Minibinder design against an Alteromonadales PepSY domain

The site on this PepSY domain-containing protein from Alteromonadales is a sheet surface crowded with acidic side chains, with a few basic ones among them. A binder has to cover it while compensating the charged groups it screens from water. All structures and outcomes here come from a structural model and remain plausible but untested predictions.

Target sequence: MFTRYLTAFSLTAMAALTLAACDGGSMMQSGQDSTQCTTQSQENWMEKEAFRERLEKDGYEINEFNVTDGDCYEISGYNAQQERVEIQFNPVDGSIIKQDVD

Starting binder sequence: SELQRYRQQLQRYQRLIQQSRGSPYLRQKADFKARMIQRKIRRVQKQAGSLDRRERQRKLRDIRAGLRRLRRIVRALQQ

Predicted complex (target, then binder):
């Protein structure tokens, strides 16, 4: 049994892992929503249903409520003025990060 | 399929947005709406077996309406 074969095998495996990390740069997913709403972990977020209820109390009609890959609370629906809206909120403090109003 | 046609239509609008030299404001607005529609399409694709017929049709109508609104912004961006 040759120790030379064992060392070559190990080095090849380690090299492959490092290349995958480099190629996985944050720009690889142009189709991924580039908007980042927070970097805080979900334990620091407002509870999703409580935030929905707060929005509804403020006059929003919510048709969809989702969490994005950029850690946003995202809604589709209508605002208090009956305008169609699509909004991304910071889930930590409920601030509007991006909004589209038709 | 209807969803595949909507995906192709969205891809055409996304190319037009990328090629546009128009207002930065309109370009950002179009891009945000296009990305929203893309997420809606992906969700419908992933939920295909779990959505009932009425709920699926409601989601497809919403996507179509979003594409019509996006078209208006893209046309404005090209002027």
């Amino acid at each position: 049994m040759f120790t030379r074969y064992l060392t070559a095998f190990s080095l090849t495996a380690m090299a492959a892992l490092t290349l995958a990390a480099c190629d996985g740069g944050s720009m690889m997913q142009s189709g991924q929503d580039s908007t980042q709403c927070t970097t805080q972990s979900q334990e620091n977020w407002m509870e999703k249903e409580a935030f929905r209820e707060r929005l509804e109390k403020d006059g929003y009609e919510i048709n969809e409520f989702n969490v994005t890959d950029g850690d946003c609370y995202e809604i589709s629906g209508y605002n208090a003025q009956q305008e169609r809206v699509e909004i991304q909120f910071n889930p930590v403090d409920g601030s509007i990060i991006k909004q589209d109003v038709d | 399929s209807e969803l595949q046609r909507y995906r192709q239509q969205l891809q055409r609008y996304q190319r037009l947005i990328q090629q546009s030299r128009g207002s930065p404001y309109l370009r950002q607005k179009a891009d945000f709406k296009a990305r929203m529609i893309q997420r809606k399409i992906r969700r419908v694709q992933k939920q295909a077996g779990s959505l009932d017929r009425r709920e699926r049709q409601r989601k497809l109508r919403d996507i179509r309406a979003g594409l019509r609104r996006l078209r208006r912004i893209v046309r404005a961006l090209q002027q």

The 79-residue binder faces the sheet with its second and third helices. On helix 2, Phe32 and Met36 lie against the strands, while lysines and arginines from both helices pair with the target's Glu64, Glu74, Glu86, Asp100 and Asp102. Each candidate carries one or more swaps in the binder and is compared with the current lead, initially the starting design.

Candidate 1. Met36 to Phe replaces a side chain resting on the target's Glu74 and Glu86. The candidate ranks better and becomes the current lead. Phe36 keeps both contacts and adds the target's Ser76, while binder Arg39 settles against the target's Thr68 and Glu74. A flat, rigid ring probably covers the sheet better than a flexible chain.

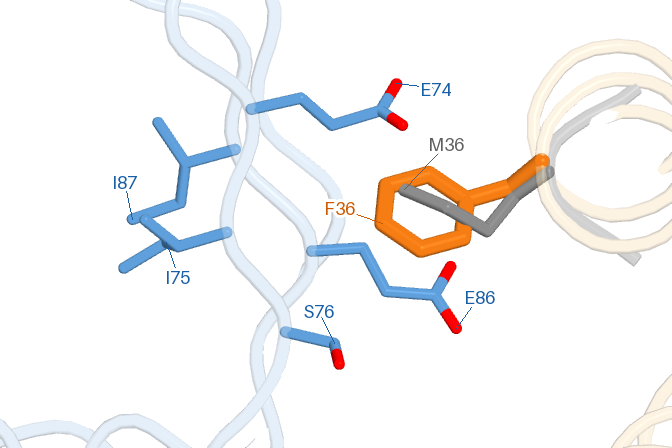
Met36 to Phe near target Glu74, Ser76 and Glu86, with the old side chain gray, the new one orange and target residues blue. Here and below, any dashes link polar atoms that lie close in one sampled model; the text counts only contacts that most of the models share.

Candidate 2. Phe36 to Asn exchanges the ring lying over the target's Glu74, Ser76 and Glu86 for a small amide. It scores below the current lead. Of those partners Asn36 retains only Glu86, suggesting that it is too short and polar to cover the patch.

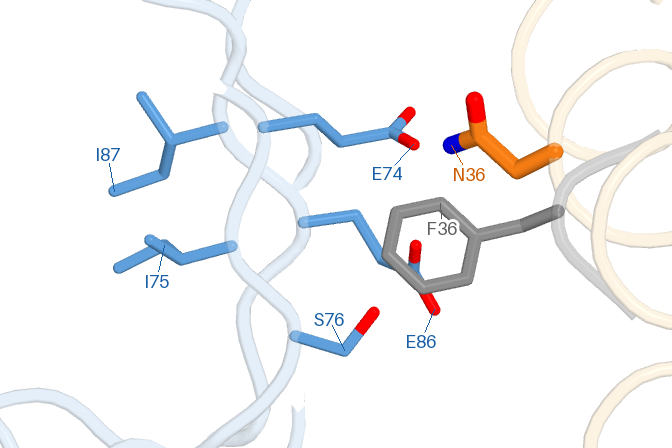
Phe36 to Asn near target Glu74, Ser76 and Glu86.

Candidate 3. Phe32 to Ile alters a residue that spans the target's Glu86, Gln88, Lys98 and Asp100. The result is superior by the score and is carried forward. Ile32 touches only Lys98, but binder Phe36 now reaches the target's Ile87 and Gln88. Removing one ring may let its neighbor, a helical turn away, seat more fully.

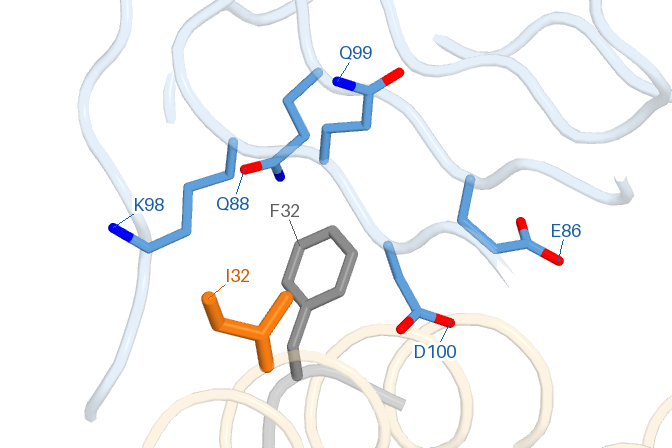
Phe32 to Ile near target Glu86, Gln88, Lys98 and Asp100.

Candidate 4. Arg69 to Lys changes a helix 3 residue that lies against the target's Arg84 and forms a salt bridge with its Asp102. This ranks worse. Lysine keeps the bridge but leaves Arg84. Arginines can stack their flat guanidinium groups despite their like charges, which may be what lysine cannot reproduce.

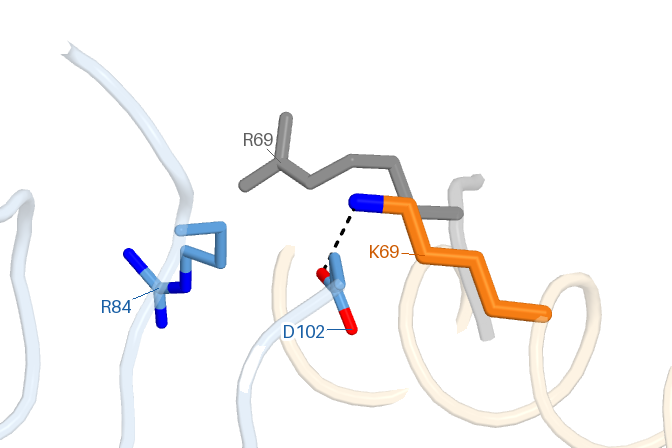
Arg69 to Lys near target Arg84 and Asp102.

Candidate 5. Glu2 to Leu, Arg56 to Tyr and Ala76 to Arg are made together, all at positions without lasting target contact. The combination is inferior by the score. The new residues also stay off the target, and binder Arg58 gains a bridge to target Glu64. The contacts do not explain the decline, and no single swap can be blamed.

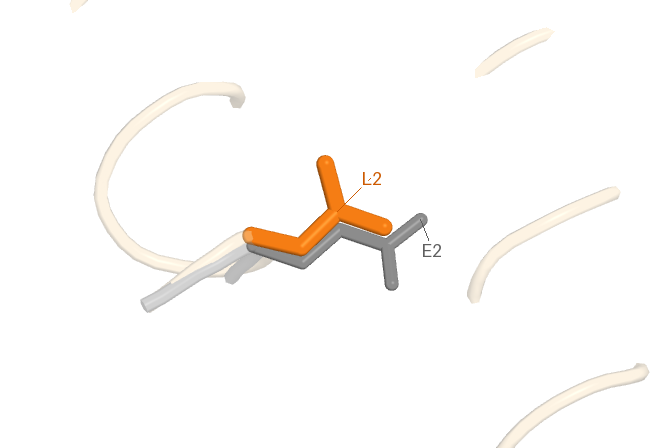
Glu2 to Leu, with no target residue near enough to draw.

Candidate 6. Arg35 to Leu replaces a residue that has no stable partner in the current lead. The candidate scores below that lead. Leu35 and binder Phe36 both come to touch the target's Lys98, so added contact is not necessarily useful. The cause of the loss is unclear.

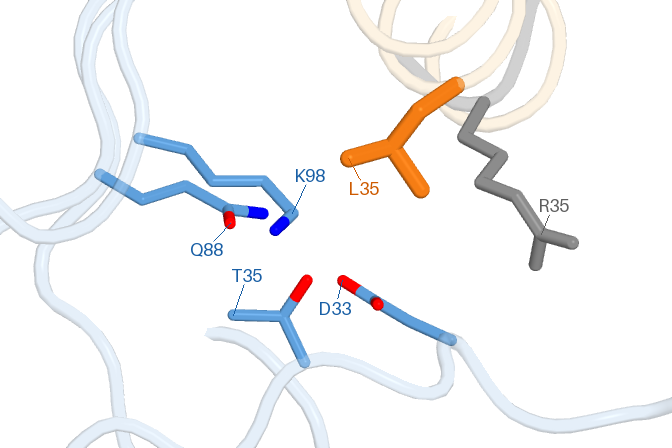
Arg35 to Leu near target Asp33, Thr35, Gln88 and Lys98.

Candidate 7. Phe36 to Met restores the original residue where the ring now touches the target's Glu74, Glu86, Ile87, Gln88, Gln99 and Asp100. It ranks far worse, and the model cannot place the binder reliably. The starting design had Phe32 beside its methionine; with Ile32 there instead, the interface probably depends on the remaining ring.

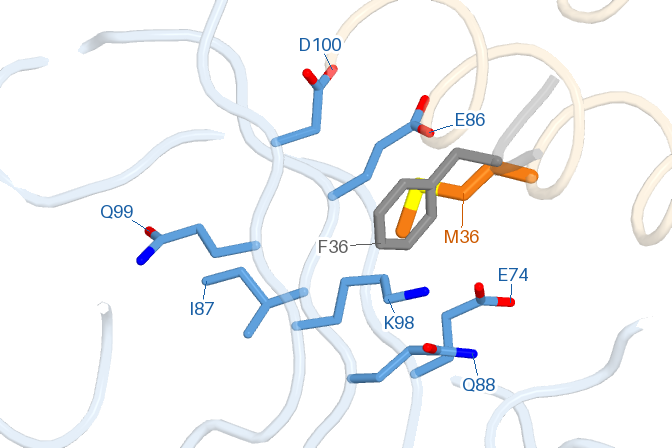
Phe36 to Met near target Glu74, Glu86, Ile87, Gln88 and Asp100.

Candidate 8. Arg35 to Gly, Gln38 to His and Ile73 to Val change residues that make no consistent contact with the target. Together they score above the current lead, and all three are kept. None of the new residues engages the target, though binder Arg58 gains a bridge to target Glu64. That bridge also appeared in candidate 5, so it is a weak explanation, and credit cannot be divided among the swaps.

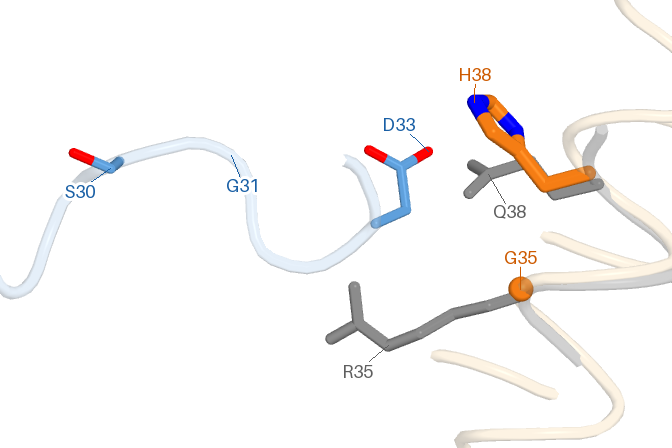
Arg35 to Gly and Gln38 to His near target Ser30, Gly31 and Asp33.

Candidate 9. His38 to Glu puts an acid at a position with no regular target partner. The ranking is essentially unchanged, so His38 stays. Glu38 also remains clear of the target, which probably makes its charge tolerable.

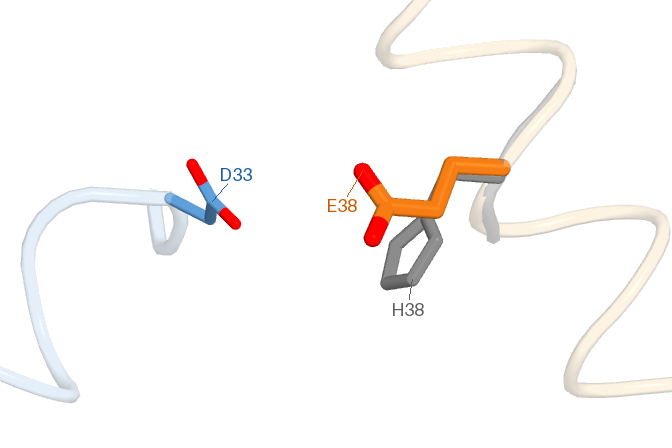
His38 to Glu near target Asp33.

Candidate 10. Lys29 to Leu, Lys40 to Tyr and Arg58 to Glu remove three positive charges. Lys29 hydrogen-bonds to the backbone of target Val101, Lys40 pairs with target Glu86 near target Arg84, and Arg58 pairs with target Glu64. The candidate is far inferior by the score. Leu29 and Glu58 lose touch with the target, and Tyr40 only grazes Glu64. Poorer charge complementarity is a likely cause, though the individual costs are unresolved.

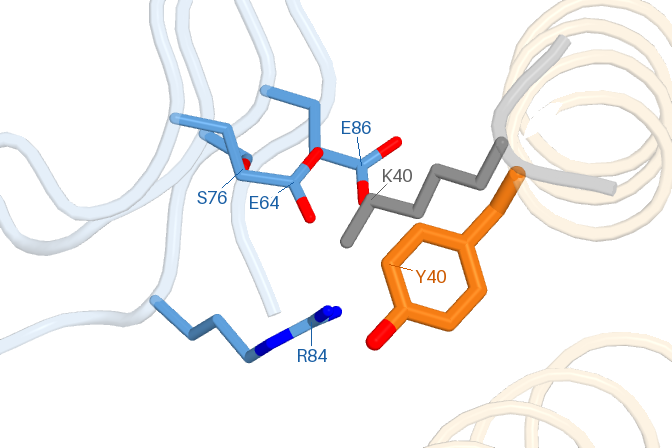
Lys40 to Tyr near target Glu64, Ser76, Arg84 and Glu86.

Candidate 11. Phe36 to Arg places a positive charge where the ring covers the target's Glu74, Glu86, Ile87, Gln88 and Asp100. It scores far below the current lead. Arg36 forms a salt bridge with Glu86 but gives up the other partners. Even among acids, broad coverage seems to matter more here than an ion pair.

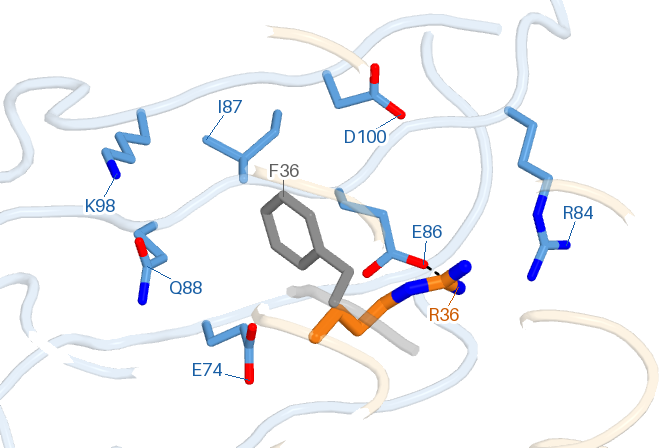
Phe36 to Arg near target Glu74, Glu86, Ile87, Gln88 and Asp100.

Candidate 12. Arg42 to Ala shortens a side chain that has no persistent target contact. The two designs rank about level, and the current lead stands. Ala42 makes no contact either, so this charge appears dispensable.

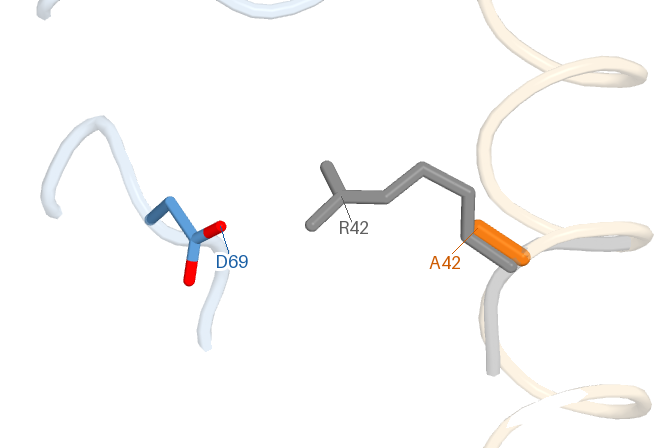
Arg42 to Ala near target Asp69.

Candidate 13. Phe36 to Met, now in the lead from candidate 8, replaces the ring over the target's Glu74, Glu86, Ile87, Gln88 and Asp100. The candidate ranks far worse. Met36 reaches only Glu74 and Glu86, the binder shifts, and its Lys40 loses the bridge to Glu86. Hydrophobicity alone seems insufficient without the ring's breadth and rigidity.

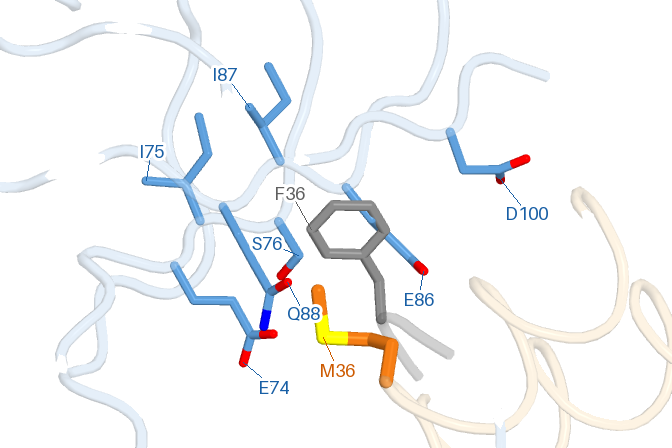
Phe36 to Met near target Glu74, Ser76, Glu86, Ile87, Gln88 and Asp100.

Candidate 14. Lys33 to Asn changes a residue that lies along the target's Asp100 and forms salt bridges with it and with Asp102. By the score, this is far inferior. Asn33 still touches Asp100 and hydrogen-bonds to it, but both bridges are gone and the binder moves. The paired aspartates probably need a long, positively charged partner.

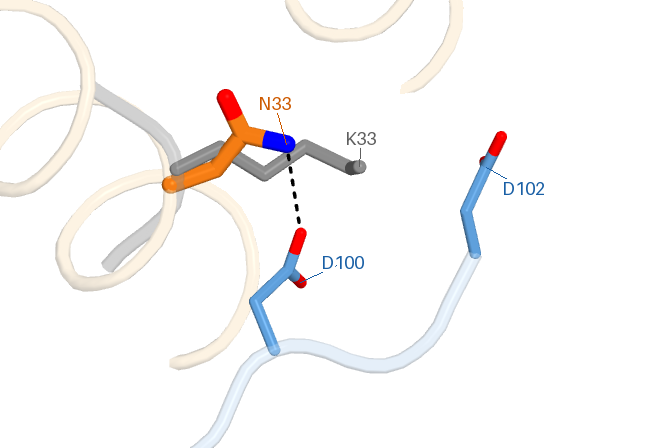
Lys33 to Asn near target Asp100 and Asp102.

Candidate 15. Arg58 to Glu, on its own, reverses a charge paired with the target's Glu64. It scores about even with the current lead and is not adopted. Glu58 has no target partner, but binder Arg43 picks up Glu64, perhaps compensating. The loss in candidate 10 therefore more likely involves one or both of its lysine swaps.

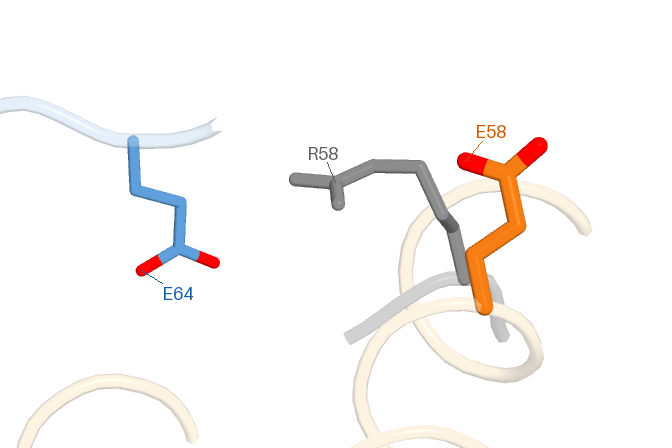
Arg58 to Glu near target Glu64.

Candidate 16. Lys59 to Arg keeps the charge of another residue bridging to the target's Glu64. The ranking hardly moves, and Lys59 is retained. Arg59 only brushes Glu64 and binder Arg58 loses its bridge, while binder Arg43 forms one. This glutamate appears able to change partners at little cost.

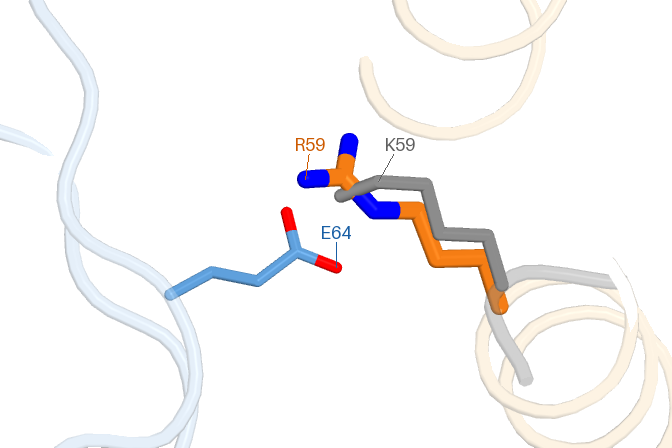
Lys59 to Arg near target Glu64.

Candidate 17. Arg58 to Leu substitutes a hydrophobic side chain for one paired with the target's Glu64. The candidate ranks alongside the current lead without displacing it. Leu58 stays off the target and binder Arg43 again bridges to Glu64, which probably makes Arg58 redundant.

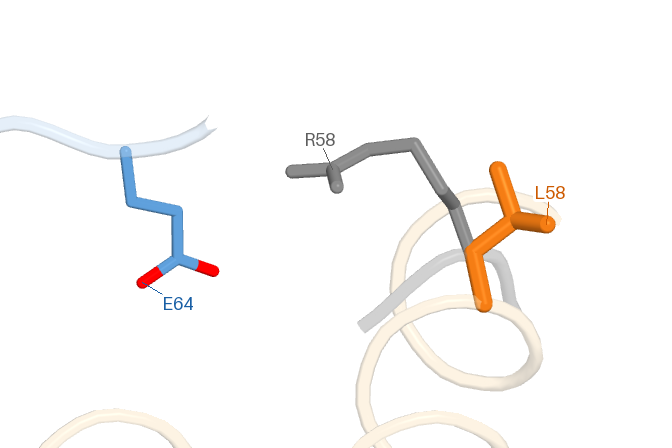
Arg58 to Leu near target Glu64.

The best design overall is candidate 8, which carries Phe32 to Ile, Arg35 to Gly, Met36 to Phe, Gln38 to His and Ile73 to Val. It ranks far better than the start, and its interface is predicted with confidence.

Final binder sequence: SELQRYRQQLQRYQRLIQQSRGSPYLRQKADIKAGFIHRKIRRVQKQAGSLDRRERQRKLRDIRAGLRRLRRVVRALQQ

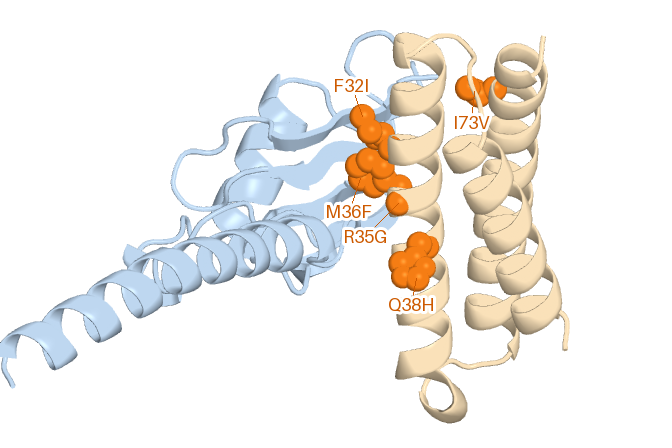
The final complex, with the target pale blue, the binder pale orange and side chains that differ from the start as orange spheres.

The predictions favor an aromatic anchor surrounded by well-placed positive charges. Binder Phe36 covers the target's Glu74, Glu86, Ile87, Gln88 and Asp100, and does better with Ile than with a second Phe at binder position 32. Lys33 supplies the charge for target Asp100 and Asp102, and Arg69 is preferred to lysine beside target Arg84 and Asp102. Binder Lys29 and Lys40 are worth keeping, although they were only changed together. Binder Arg39 and Arg43 pair with target Glu74, and binder Asp62 with target Arg84, but these were never varied.

The model is more permissive at binder positions 38, 42 and 58, and accepts Lys or Arg at 59; target Glu64 finds a basic partner in several ways. The swaps it disfavors most clearly are a flexible, small polar or charged residue at position 36 and a short neutral one at 33, with Leu at 35 also best avoided.